Substitutions in a nanobody against a ribosomal subunit interface protein

The starting design was a nanobody that sat against the helices of a ribosomal subunit interface protein from Betaproteobacteria.

Target sequence: MKIDIRSQGITVSDDLREHIERCVNFGLDWAEHDVDRIVVSLSDINGPRGGNDKRCHLRIPLSRMRDVVIEEVACDLQAAIAHAVDRAAGSLERSLSRQREFGPTPVFSAEE

Starting nanobody: EVQLVESGGGLVQAGGSLRLSCVASGISSISPWMAWYRQPPGNERDWVATIIDGSTFYADSVKGRFTVSRDNAKNTLYLQMNSLEPEDTATYYCWDVRRRIWGQGTLVTVSS

The two are predicted to dock like this:
Amino acid sequence: MKIDIRSQGITVSDDLREHIERCVNFGLDWAEHDVDRIVVSLSDINGPRGGNDKRCHLRIPLSRMRDVVIEEVACDLQAAIAHAVDRAAGSLERSLSRQREFGPTPVFSAEE
Amino acid sequence: EVQLVESGGGLVQAGGSLRLSCVASGISSISPWMAWYRQPPGNERDWVATIIDGSTFYADSVKGRFTVSRDNAKNTLYLQMNSLEPEDTATYYCWDVRRRIWGQGTLVTVSS
């Protein structure tokens, strides 16, 4: 799957890019056949007005379901990214599991 | 069945140390992305620390005092807690981010 990183007011260093890639790889690689692209948008909420809060907006476009959209705000951007991916994985798993797991055999050989 | 079992909790004086363990069973290896959470009495479950492969991240309230680590040969996640404060009193849970499995919890009580 491809990772599209966008930023406003934040420099995306090699270290930050590597962190995003590791989070996506370890958190979402299980869904690589269902997800073509992940959009990670990073911004400095306070901008020139001061403060230290950072925003991570994560969007997973899906072809047959509503997109997964997660937003995290934290002082530690890398922690916000990790937590956003964790939450996105949970939302995605629930959506895909409903599609896959409850196909024609949710009761299997039991009695339906 | 995959299970996570925490241990090492107990009663400790303020300023003391404890080491928590989380042992995974029913799987060949723990996930690259594991985390520790805690639930203070009467409160919501709060994030404490995360390990993603070799990288570690901590909540501000525990940074410098707590250390998360892993032993892949033993399928075990650790949380070393130093300089404990009464505010650290909580039930501590390990969390497998990819499998979305909580441990059963281990109680830590820090007396003043």

Residues are numbered sequentially along each chain, not by an antibody scheme. In the nanobody's CDR1, Trp33 lay against target Cys23, Phe26, Gly27, Ala82, Val85 and Asp86. Binder Pro32, Ile52 and Asp53 gathered around target Phe26, with Asp53 also forming a salt bridge to target Arg22, while binder Phe57 rested on target Gln78. From CDR3, Trp95 and Val97 met target Asp86, and Arg100 paired with target Glu93. All structures and binding effects here were computed, and would need confirming by experiment.

Candidate 1. The binder received arginine in place of Pro32, tyrosine in place of Val97 and lysine in place of Arg100. The old residues had touched target Phe26, Asp86 and Glu93, respectively. Predicted binding was reduced relative to the start. No reliable pose emerged; the larger side chains at 32 and 97 may have crowded the interface.

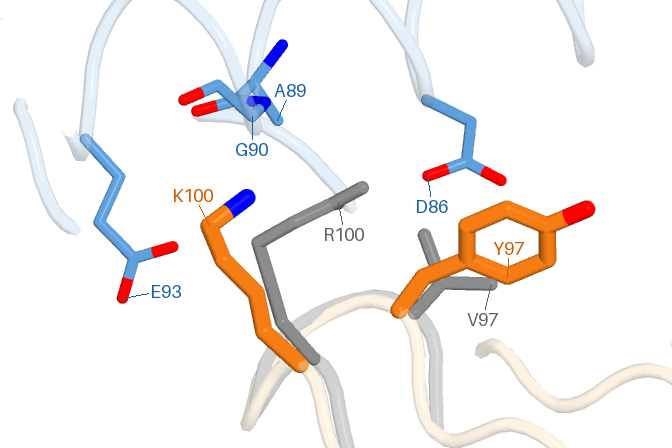
Binder Lys100 and Tyr97 overlaid on the earlier pose near target Asp86 and Glu93, with old side chains gray, new ones orange and target residues blue. In every panel, a dashed line is a polar contact in that particular model; a bond that most other predictions lack is treated as absent in the text.

Candidate 2. Lysine went in place of binder Ile52, tryptophan in place of Phe57 and glutamate in place of Arg100, altering the contacts with target Phe26, Gln78 and Glu93. The result was a large predicted loss, with no dependable pose. Glutamate could have repelled target Glu93, and lysine put charge into a nonpolar contact, but neither effect was isolated.

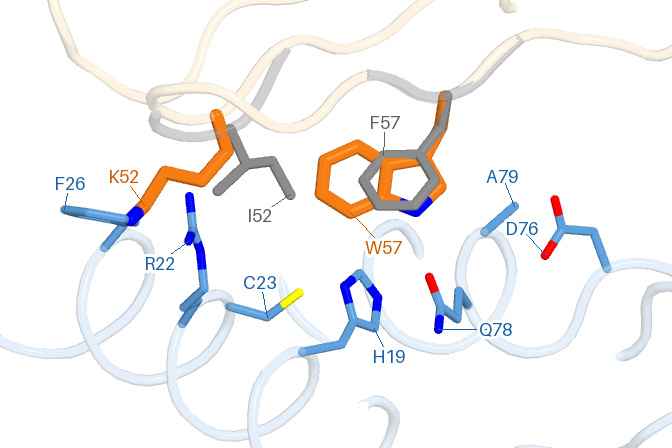
Binder Lys52 and Trp57 overlaid on the earlier pose near target Arg22, Phe26 and Gln78.

Candidate 3. Proline stood in place of binder Arg98, which had only grazed target Phe26, Asp29 and Trp30. This was predicted to stabilize the complex, and it became the running best. Pro98 merely brushed Phe26, and binder Arg100 lost its packing on target Glu93 while keeping the salt bridge. These contacts did not explain the gain; shedding a long, little-used side chain may have helped.

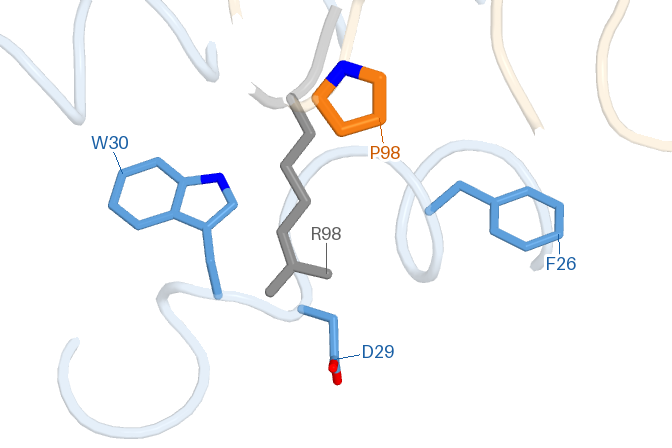
Proline in place of binder Arg98, with target Phe26, Asp29 and Trp30.

Candidate 4. The binder took valine in place of Phe57, methionine in place of Trp95 and lysine in place of Arg100. Phe57 now lay on target His19, Gln78 and Ala79, Trp95 hydrogen-bonded to target Asp86, and Arg100 bridged to both Asp86 and Glu93. Predicted affinity was far lower, and the pose was uncertain. Valine offered less packing surface and methionine lacked the indole's hydrogen-bond donor, so either could have contributed.

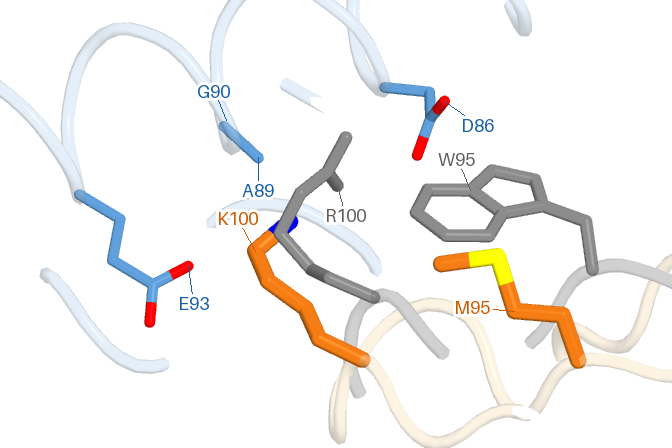
Binder Lys100 and Met95 near target Asp86, Ala89 and Glu93.

Candidate 5. Leucine was put in place of binder Pro32, tyrosine in place of Val97 and threonine in place of Arg100. Pro32 had touched target Phe26, Val97 target Asp86, and Arg100 target Asp86, Ala89 and Glu93. The set was predicted to destabilize the complex severely. It could not be placed reliably, perhaps partly because threonine had neither the reach nor the charge to pair with the target's acids.

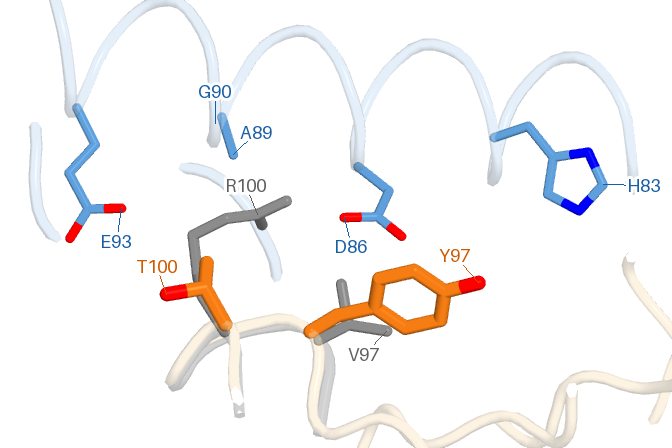
Binder Thr100 and Tyr97 overlaid on the earlier pose near target Asp86 and Glu93.

Candidate 6. This binder had asparagine in place of Pro32, tyrosine in place of Phe57 and serine in place of Pro98. Both prolines had met target Phe26, the second only lightly, and Phe57 had covered target His19, Gln78 and Ala79. Predicted binding was essentially unchanged, so the running best stood. Asn32 still touched Phe26, Ser98 hydrogen-bonded to its backbone, and Tyr57 added hydrogen bonds to His19 and Gln78. Binder Arg100 reached target Trp30 but lost its bridge to Asp86. The new bonds may simply have replaced bonds to water.

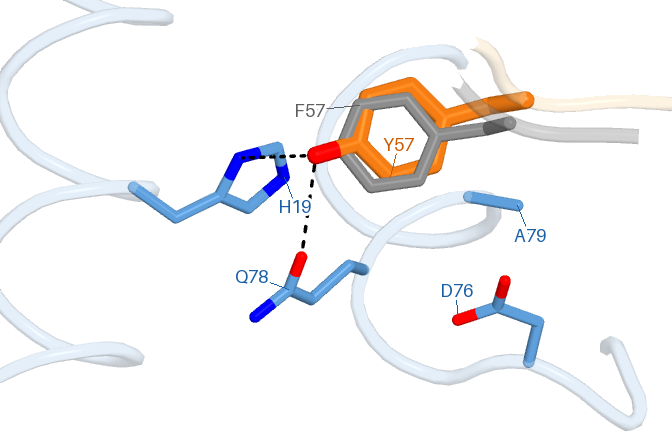
Tyrosine in place of binder Phe57, with target His19, Gln78 and Ala79.

Candidate 7. The substitutions were phenylalanine in place of binder Trp33, glycine in place of Val97 and alanine in place of Arg100. Trp33 had spanned the target helices around Phe26 and Val85, Val97 had rested on target Asp86, and Arg100 had paired with Asp86 and Glu93. A large predicted loss followed. Phe33 missed target Cys23 and Ala82, Gly97 made only glancing contact, and Ala100 touched Glu93 without a salt bridge. New contacts elsewhere, including binder Lys63 with target Asp76, apparently could not offset the lost packing and charge.

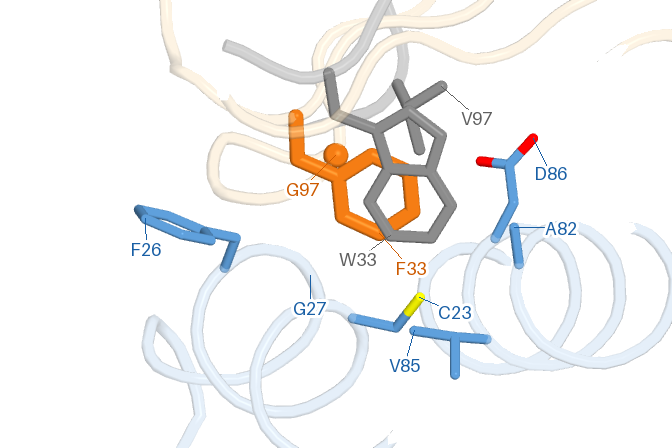
Binder Phe33 and Gly97 with target Phe26, Gly27, Val85 and Asp86.

Candidate 8. Isoleucine went in place of binder Pro32, a neighbor of target Phe26. Predicted affinity was lower. Ile32 kept that contact, but binder Asp53 slipped off Phe26, suggesting that the bulkier, branched side chain disturbed the arrangement around the ring.

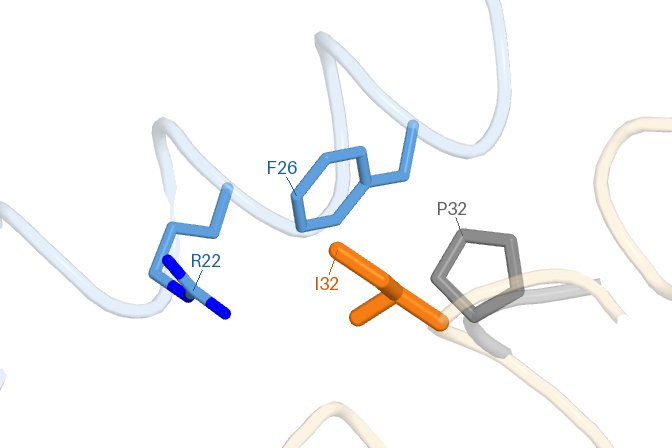
Isoleucine in place of binder Pro32, with target Arg22 and Phe26.

Candidate 9. The binder carried methionine in place of Asp53, aspartate in place of Ser55 and methionine in place of Pro98. Asp53 had lain against target Phe26, while Ser55 and Pro98 had only skimmed target Arg22 and Phe26, respectively. Predicted binding was improved, making this the running best. Both methionines packed on Phe26, and Asp55 formed a salt bridge with Arg22. Binder Arg100 settled on target Trp30 and Glu93, though it and Trp33 lost contacts with target Asp86. The new charge pair and fuller cover of Phe26 were both plausible contributors.

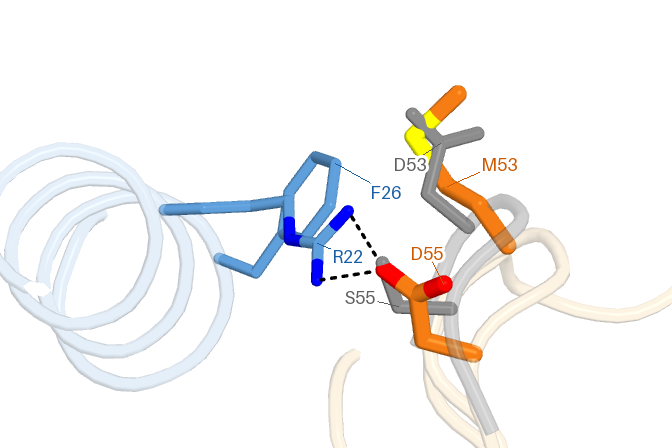
Binder Met53 and Asp55 with target Arg22 and Phe26.

Candidate 10. Threonine was tried in place of binder Asp55, the partner of target Arg22. It was predicted to destabilize the complex. Thr55 held no lasting contact with the target, which suggested that the salt bridge had been useful and a short, neutral side chain could not replace it.

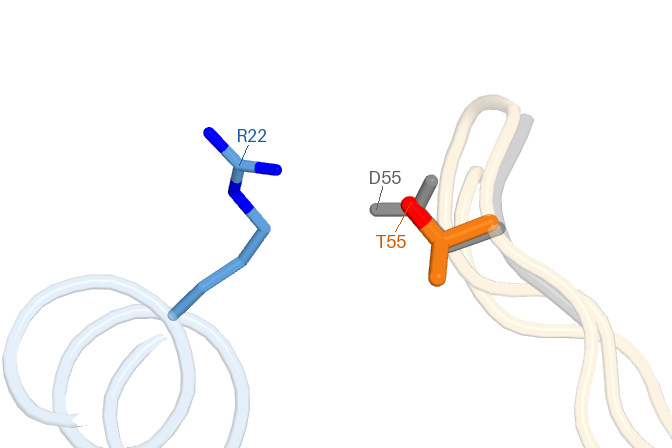
Threonine in place of binder Asp55, with target Arg22.

Candidate 11. Lysine went in place of binder Trp33, serine in place of Asp55 and arginine in place of Met98. Trp33 had covered the target patch around Cys23 and Val85, Asp55 had paired with target Arg22, and Met98 had lain on target Phe26. Predicted binding was greatly reduced, and no trustworthy pose was found. Ser55 and Arg98 had both been present at the start, which cast suspicion on burying lysine in a largely nonpolar patch.

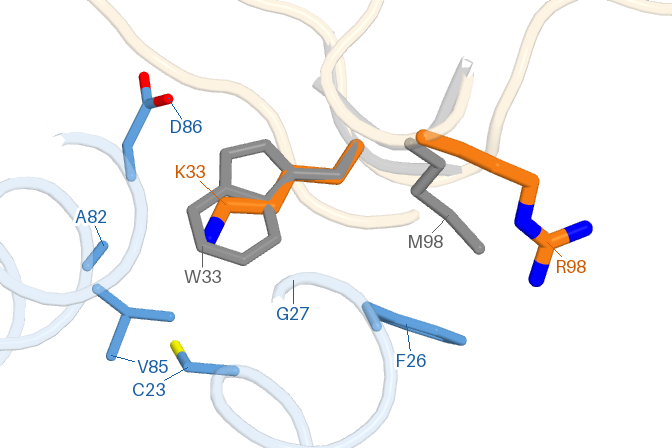
Binder Lys33 and Arg98 overlaid on the earlier pose near target Cys23, Phe26 and Val85.

Candidate 12. The binder received glutamate in place of Ile52, histidine in place of Met53 and tryptophan in place of Phe57. Ile52 had touched target Arg22 and Phe26, Met53 the same Phe26, and Phe57 target His19, Gln78 and Ala79. The predicted loss was large, and the pose was unresolved. As in candidate 2, charge at 52 came with extra bulk at 57, so their effects could not be separated.

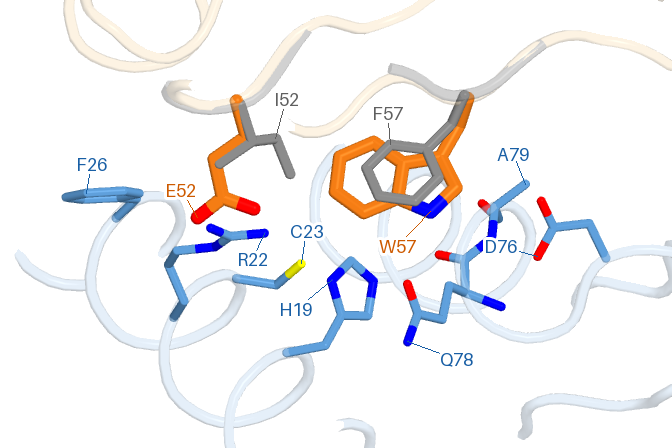
Binder Trp57 and Glu52 overlaid on the earlier pose near target His19, Phe26 and Gln78.

Candidate 13. Tyrosine stood in place of binder Arg100, which had lain along target Trp30, Ala89 and Glu93 and formed a salt bridge with the last. Predicted affinity was much lower, with no reliable pose. This site probably favored a flexible, positive side chain over a rigid, neutral ring.

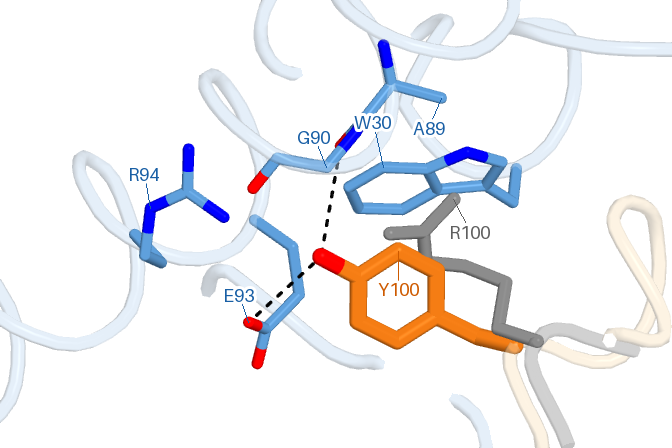
Tyrosine in place of binder Arg100, with target Trp30, Ala89 and Glu93.

Candidate 14. Valine went in place of binder Ile52, which had rested on target Arg22 and Phe26. This gave a predicted loss. Val52 touched the same residues, while binder Asp60 gained contact with target Cys75 and binder Arg100 left target Trp30. Being one carbon smaller, valine may have filled the space less well.

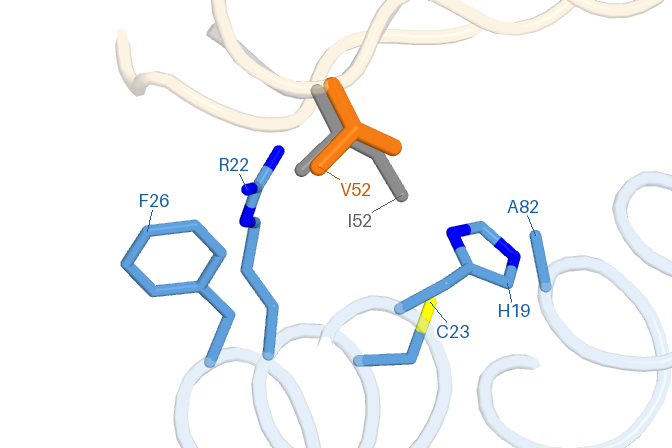
Valine in place of binder Ile52, with target Arg22, Cys23 and Phe26.

Candidate 15. The binder took phenylalanine in place of Trp33, glutamate in place of Met53 and lysine in place of Arg100. Trp33 had covered target Cys23, Phe26, Gly27, Ala82 and Val85, Met53 had touched Phe26, and Arg100 had met target Trp30, Ala89 and Glu93. The combination was predicted to stabilize the complex and became the running best. Phe33 packed on Cys23, Phe26, Gly27 and Asp86. Glu53 kept Phe26 and added a salt bridge to target Arg22, while Lys100 lay on Trp30 and Glu93 without one. Binder Trp47, Ile52 and Phe57 gained target Ala79, Cys23 and Ala82, respectively. The smaller ring may have allowed closer seating, although no substitution could be credited alone. Phe33 and Lys100 had both appeared in losing sets, showing how a combination can mask a workable residue.

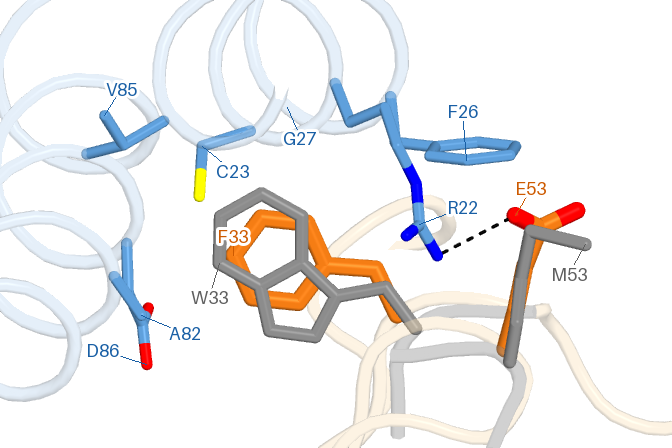
Binder Phe33 and Glu53 with target Arg22, Cys23, Phe26 and Asp86.

Candidate 16. Isoleucine was put in place of binder Ala35, leucine in place of Phe57 and threonine in place of Met98. Ala35 had grazed target Asp86, Phe57 had covered target His19, Gln78, Ala79 and Ala82, and Met98 had packed on target Phe26. Predicted binding was sharply reduced. Ile35 pressed on Asp86 and Thr98 hydrogen-bonded to the Phe26 backbone, but Leu57 reached neither alanine. Binder Phe33 lost Asp86, and binder Asp60 lost its hydrogen bond to the backbone of target Cys75. Thinner packing at 57 or crowding at 35 may have shifted the binder.

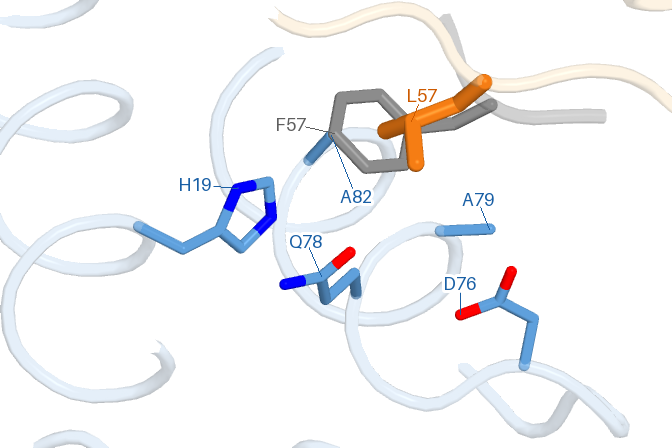
Leucine in place of binder Phe57, with target His19, Gln78, Ala79 and Ala82.

Candidate 17. Arginine went in place of binder Glu53, which had paired with target Arg22 and touched Phe26. A large predicted loss resulted, and the binder could not be placed with confidence. Since aspartate, methionine and glutamate had all been accommodated here, repulsion from Arg22 was the likely cause.

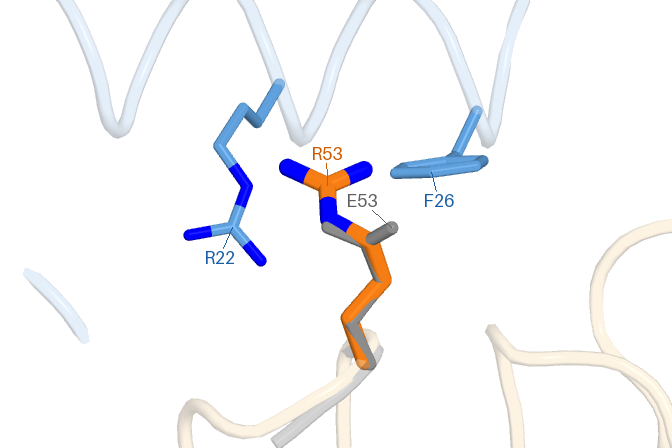
Arginine in place of binder Glu53, overlaid on the earlier pose near target Arg22 and Phe26.

Candidate 18. Leucine stood in place of binder Ile52, which had packed on target Cys23 and Phe26 and hydrogen-bonded through its backbone to target Arg22. Predicted affinity was about the same, and the running best was retained. Leu52 preserved those contacts and also packed on Arg22, while binder Phe33 lost target Asp86. Matching isoleucine's nonpolar volume seemed sufficient.

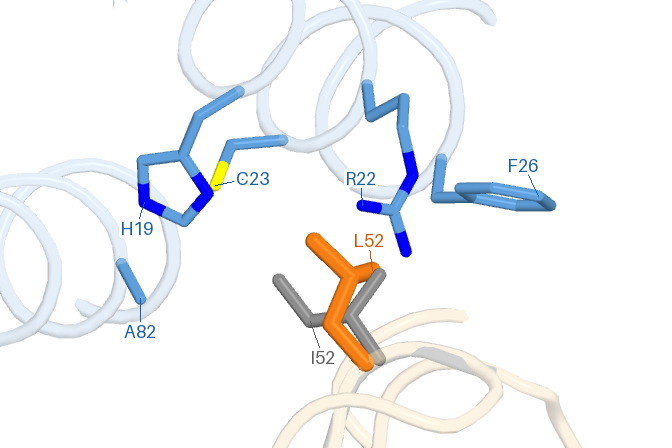
Leucine in place of binder Ile52, with target Arg22, Cys23 and Phe26.

Candidate 15 was the best design overall, with a confidently modelled interface and far better predicted binding than the start. It differed from the starting nanobody by Phe33, Glu53, Asp55, Met98 and Lys100.

Final nanobody: EVQLVESGGGLVQAGGSLRLSCVASGISSISPFMAWYRQPPGNERDWVATIIEGDTFYADSVKGRFTVSRDNAKNTLYLQMNSLEPEDTATYYCWDVMRKIWGQGTLVTVSS

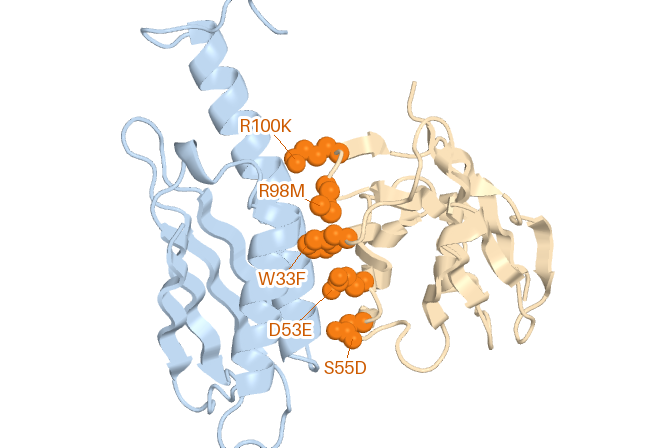
The whole final complex, with the target pale blue, the binder pale orange and side chains that differ from the start as orange spheres.

Against this target, the predictions favored close packing around its Phe26: an aromatic ring at binder position 33, isoleucine or leucine at 52, proline at 32 and methionine at 98. They favored acids at binder 53 and 55, facing target Arg22, and a long, positive side chain at 100, beside target Trp30 and Glu93. At binder 57, phenylalanine suited the surface around target His19, Gln78 and Ala79, with tyrosine tolerated in one combination. Binder Tyr37, Trp95 and Val97 met target Asp86 in the final model, while framework Trp47, Asp60 and Lys63 extended the interface to target His83, Cys75 and Asp76, respectively, though none was varied alone.

Single substitutions argued against isoleucine at binder 32, valine at 52, arginine at 53, threonine at 55 and tyrosine at 100. Less certainly, because they came only in combinations, the predictions disfavored charge at 33 or 52, tryptophan or aliphatic residues at 57, methionine at 95, and tyrosine or glycine at 97.